# Shaping a minibinder against a DUF2147 protein

A tryptophan sits on a strand of the target, a DUF2147 domain-containing protein, just before a turn carrying two phenylalanines. A 68-residue minibinder is modelled against this site. All structures and binding changes here come from computation, with none measured in the lab.

Target: MKHLLLTILFLNFCTLLFSQSKADDIVGVWYSQVKEGNVQIFKTGEKYYGKLIYLKNAVDIDGKPILDVNNPDKEKRKMPLVGILLLKEITFDNQKNSWKGKLYDYDGQKGNTYDSYLTITKNGSLNIKGFWGISFFGLNRGLTLEKVDVE

Starting binder: GLGLRDPNIPWEVMLGPPPSPEKLPEQIEKMRAILADVEAADGEVSPKTIERMRQALRAYEELLEALQ

Each mutant is compared with the incumbent, the best design so far. Substitutions are always in the binder.

## 1. I9->S

Binder loop residue I9 packs against target R141 and G142. If the incumbent acquires I9->S, which way does predicted binding move?

Probably nowhere. Serine hydrogen-bonds with target R141 and G142, which may offset the lost packing. I9 stays.

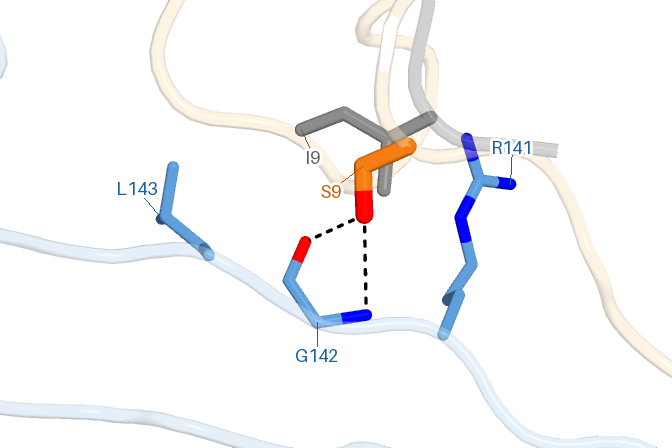
I9->S near target R141, G142 and L143, with the old side chain gray, the new one orange and the target blue. Dashes in these pictures mark polar contacts in a single prediction; the text follows the consensus of the predictions, so the two can differ.

## 2. L35->V

L35, in the binder's first helix, only grazes target F137. Does predicted binding rise after L35->V?

No, it falls sharply, and the mutant cannot be placed reliably. So slight a contact does not explain this; valine may support the helix poorly.

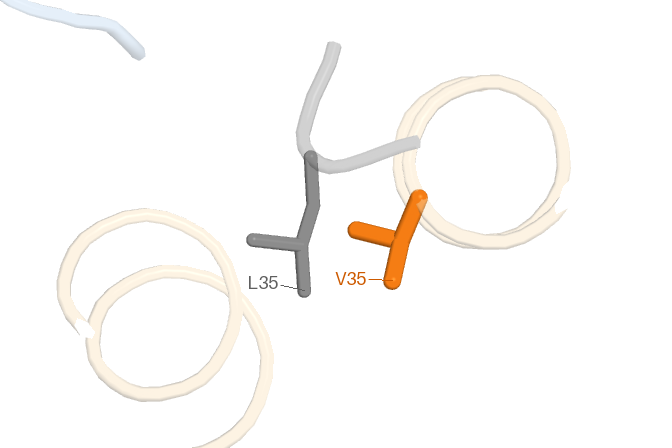
L35->V laid onto the incumbent's pose, with no target residue close enough to draw.

## 3. M31->W

On the same helix, M31 rests against target F136 and F137. Is M31->W predicted to be favourable?

No, strongly unfavourable, with no dependable binding arrangement. A rigid, bulky ring probably cannot fit where flexible methionine does.

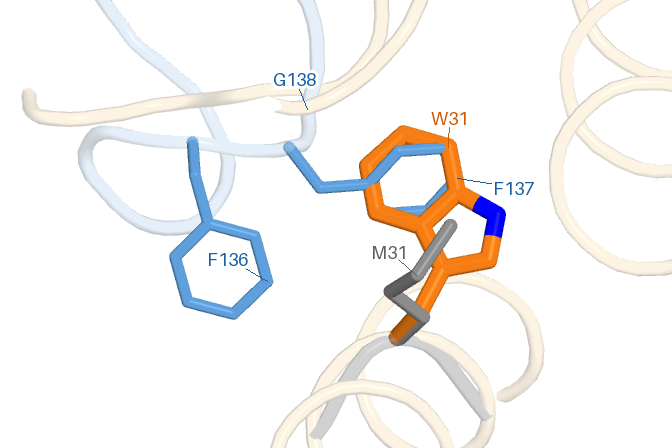
M31->W laid onto the incumbent's pose near target F136, F137 and G138.

## 4. L2->M

Binder loop residue L2 contacts target S32, K35 and V39, and makes a backbone hydrogen bond with Y106. Where would L2->M send predicted binding?

Steeply downward, most likely, and the complex becomes uncertain. Both residues are hydrophobic, so leucine's branched shape may matter.

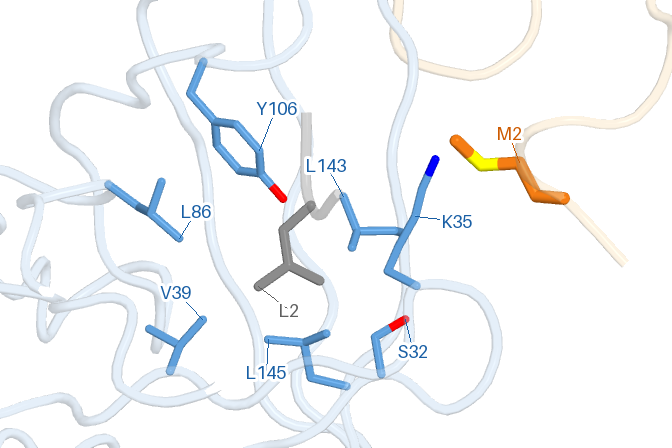
L2->M laid onto the incumbent's pose near target S32, K35, V39 and Y106.

## 5. Q27->R

Q27, in the binder's first helix, lies against target F136. Does Q27->R raise predicted binding?

No, it drops a long way, leaving no trustworthy pose. A longer, charged side chain may sit badly at this hydrophobic patch.

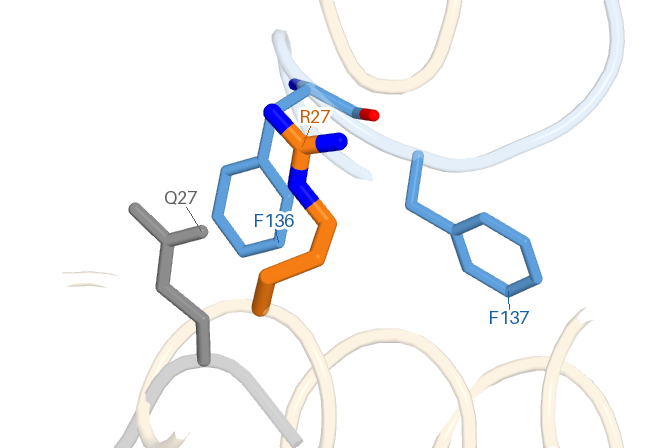
Q27->R laid onto the incumbent's pose near target F136 and F137.

## 6. L35->M

Binder L35 still just brushes target F137. Would L35->M be a favourable change in the model?

No, it is very unfavourable, again without a reliable placement. Since valine and methionine both fare badly, leucine may be needed for the binder's own packing.

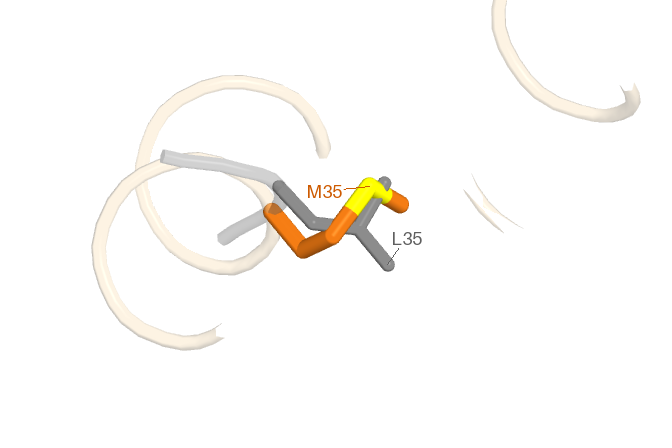
L35->M laid onto the incumbent's pose, with no target residue in drawing range.

## 7. L4->I

Binder loop residue L4 packs against target L103, Y114, G130 and R141, with a backbone hydrogen bond to R141. Which way would L4->I move predicted binding?

Most likely it stays flat. Isoleucine trades G130 for D105 and keeps the rest, suggesting that either shape fits. L4 stays.

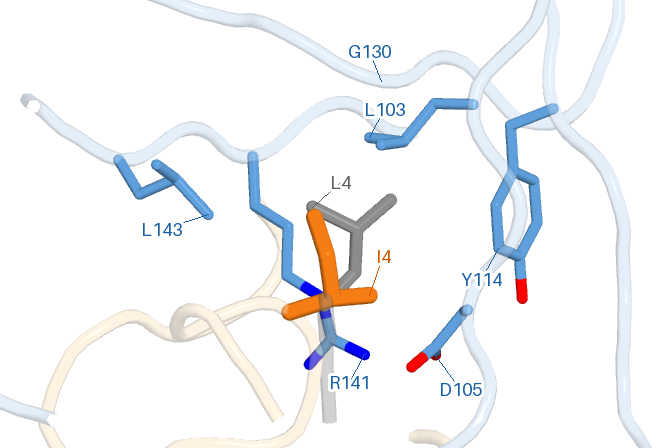
L4->I among target L103, D105, Y114, G130 and R141.

## 8. W11->F

W11, in a binder loop, nestles among target Y114, W132, L139, N140 and R141. Does predicted binding rise with W11->F?

No, it falls. Phenylalanine loses Y114, apparently lacking the reach of tryptophan's larger ring system. New contacts from binder D6 and V13 do not compensate.

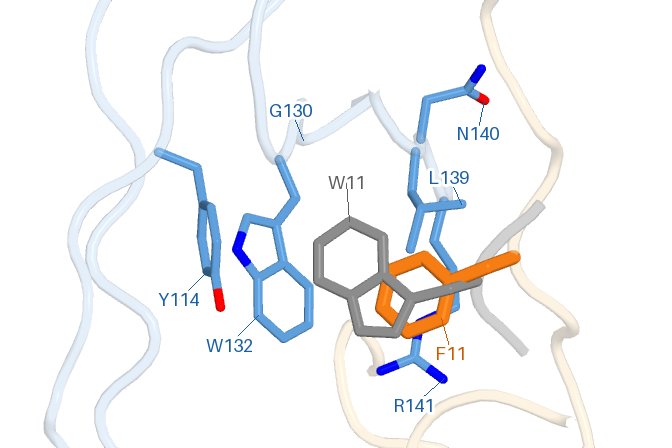
W11->F near target Y114, W132, L139, N140 and R141.

## 9. R5->Q

Binder loop residue R5 lightly touches target D105, D107, G108, Q109 and R141. Is R5->Q expected to help binding?

No, it is expected to hurt greatly, and no convincing pose emerges. The substitution removes a positive charge near aspartates, but such faint contacts leave the cause unclear.

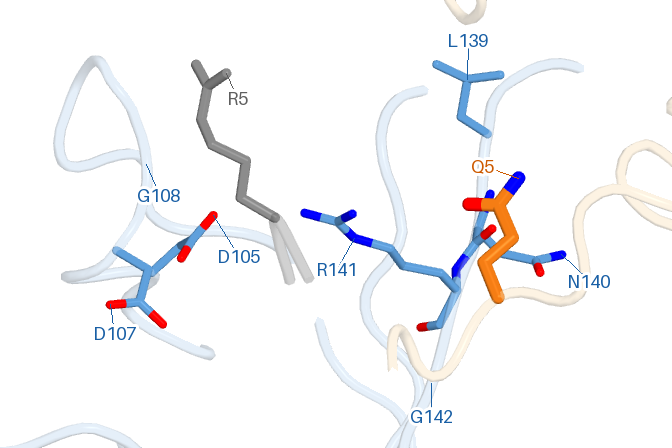
R5->Q laid onto the incumbent's pose near target D105, D107 and R141.

## 10. I9->R

Binder I9 still packs against target R141 and G142. If the incumbent acquires I9->R, where does predicted binding go?

Upward, most likely, and this mutant becomes the incumbent. Arginine makes a backbone hydrogen bond with target R141, as serine did, and also hydrogen-bonds to T144, so its reach may be the advantage. Binder L2 and L4 lose some contacts.

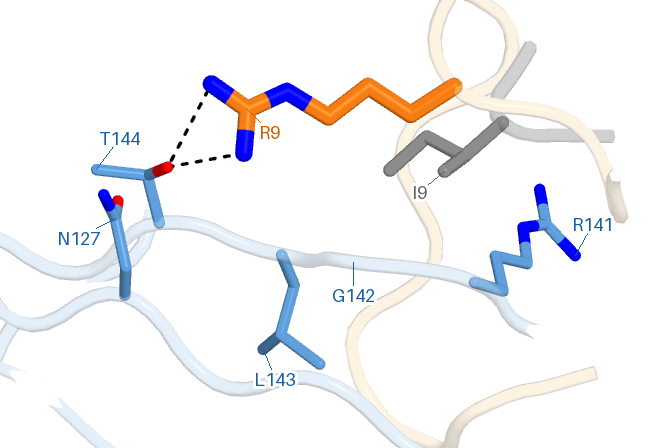
I9->R near target R141, G142, L143 and T144.

## 11. R5->G

Binder R5 now forms salt bridges with target D105 and D107, but lies near the like-charged R141. Does predicted binding rise after R5->G?

Yes, it rises, and G5 joins R9 in the incumbent. Glycine hardly touches the target, but binder L2 gains packing on target Y114, while L4 gains L52 and a backbone hydrogen bond with S32. Glycine's flexibility may let the loop resettle. Charge removal alone is a poor explanation given the glutamine result, though that mutant lacked R9.

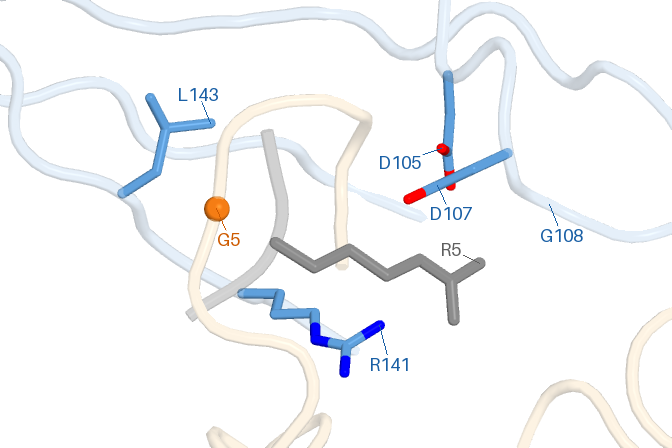
R5->G near target D105, D107, R141 and L143.

## 12. D6->S

In the same binder loop, D6 rests on target V34. Is D6->S a favourable change for predicted binding?

No, unfavourable. Serine merely skims target R141. Binder R9 gains packing on target L143, but L2 loses G142 and L143, and G3 loses its backbone hydrogen bond with D105. Aspartate may help hold the loop's shape.

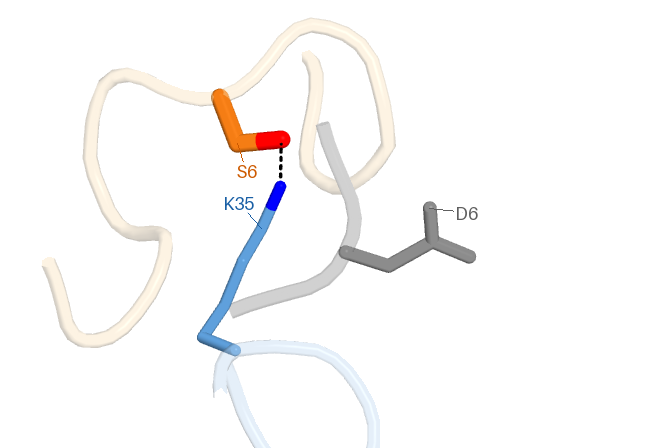
D6->S near target K35, with the old binder laid onto the new pose.

## 13. V13->P

V13, in the binder's strand, makes only glancing contact with target G138 and L139. Which direction would predicted binding take with V13->P?

Most likely upward, and the incumbent gains P13. Proline itself touches little, but binder M14 gains a backbone hydrogen bond with target F137, L15 packs on F137, and P19 on F136, while some helix and loop contacts fade. Proline often disrupts strands, yet here it may fix a useful backbone shape.

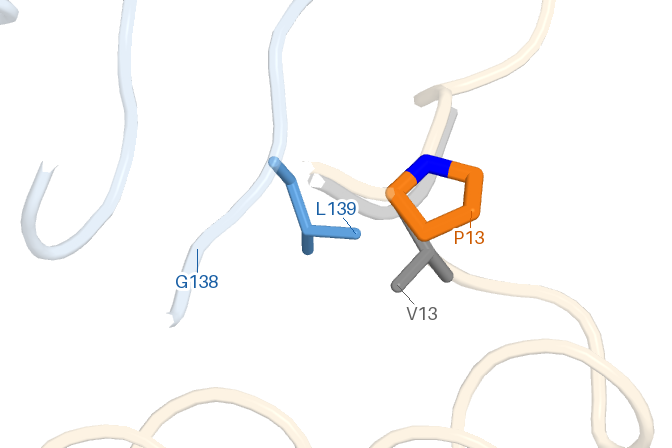
V13->P beside target G138 and L139.

## 14. I34->L

I34, in the binder's first helix, packs against target G133, I134 and F137. Does I34->L increase predicted binding?

No, it declines. Leucine exchanges target I134 for W132, and the distant binder residues L2, L4 and P7 lose contacts. Isoleucine's branching may fit this turn better.

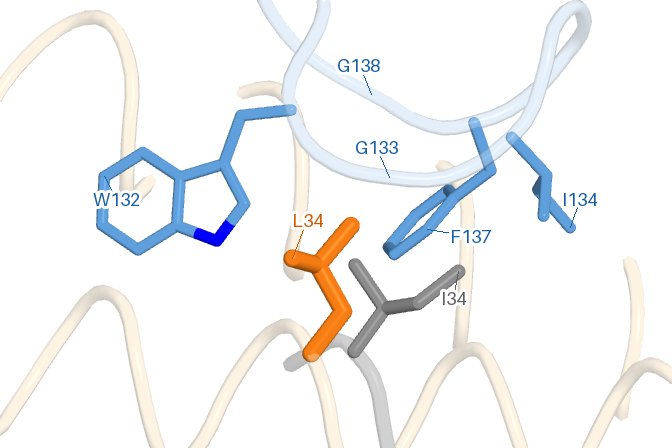
I34->L near target W132, G133, I134 and F137.

## 15. M53->Q

M53, in the binder's second helix, lies against target F137 and L139. Do the predictions favour M53->Q?

No, they go against it. Glutamine keeps that packing and hydrogen-bonds to the F137 backbone, but the binder's strand shifts toward target S135, losing backbone bonds with F136 and F137. The amide may compete with the strand pairing.

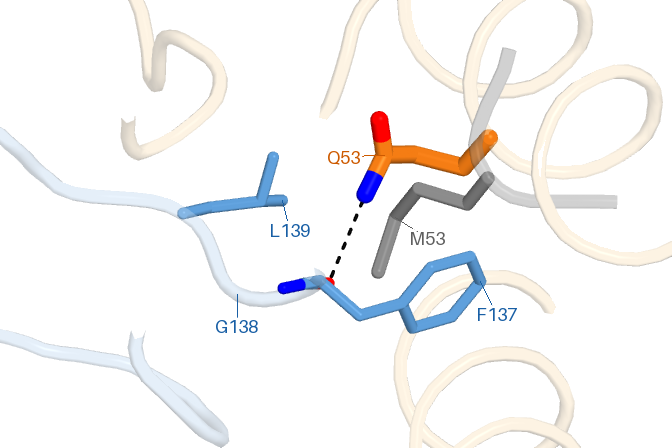
M53->Q near target F137, G138 and L139.

## 16. A41->K

Binder loop residue A41 sits against target W132. If the incumbent takes on A41->K, how does predicted binding move?

Downward, most likely. Lysine packs on target W132 and K110, but binder D37 loses its salt bridge with K110. The added positive charge probably disturbs that pairing.

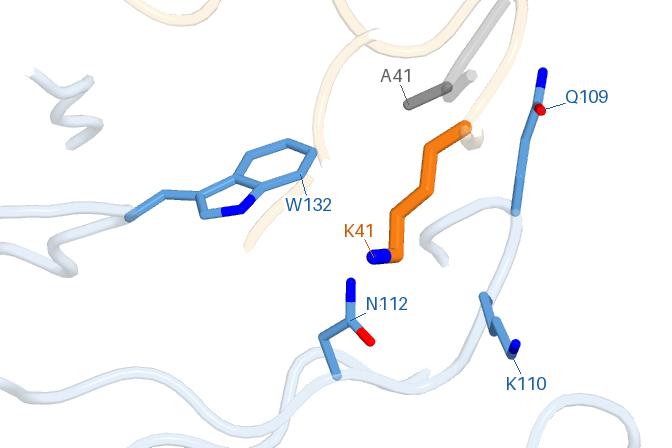
A41->K near target Q109, K110, N112 and W132.

## What the target asks of a binder

The best design carries R5->G + I9->R + V13->P. It is predicted to bind far better than the start, with a confidently modelled interface.

Final binder: GLGLGDPNRPWEPMLGPPPSPEKLPEQIEKMRAILADVEAADGEVSPKTIERMRQALRAYEELLEALQ

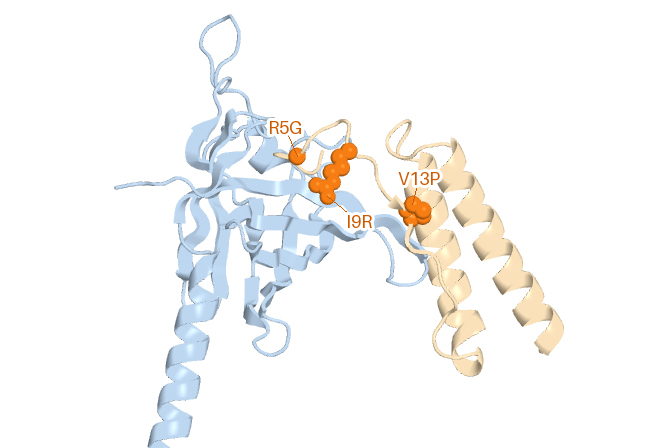
The final complex, with the target pale blue, the binder pale orange and the side chains changed from the start as orange spheres.

The predictions favour hydrophobic cover for target W132, F136, F137 and L139. Binder W11 supplies a large aromatic ring that also reaches Y114, while M31, I34, L35, V38, V45 and M53 supply nonpolar side chains. Neutral Q27 and small A41 suit the edges, where D37 pairs with target K110.

They also favour backbone pairing of binder E12, M14 and G16 along target F136 to N140, with proline at binder position 13. The binder's N-terminal loop does best with leucines at 2 and 4, flexible glycine at 5, aspartate at 6 and a long hydrogen-bonding arginine at 9.

They argue against extra bulk at binder position 31, a smaller ring at 11, positive charge at 27 or 41, and glutamine at 5 or 53. Even conservative hydrophobic substitutions at 2, 34 and 35 are predicted to weaken binding.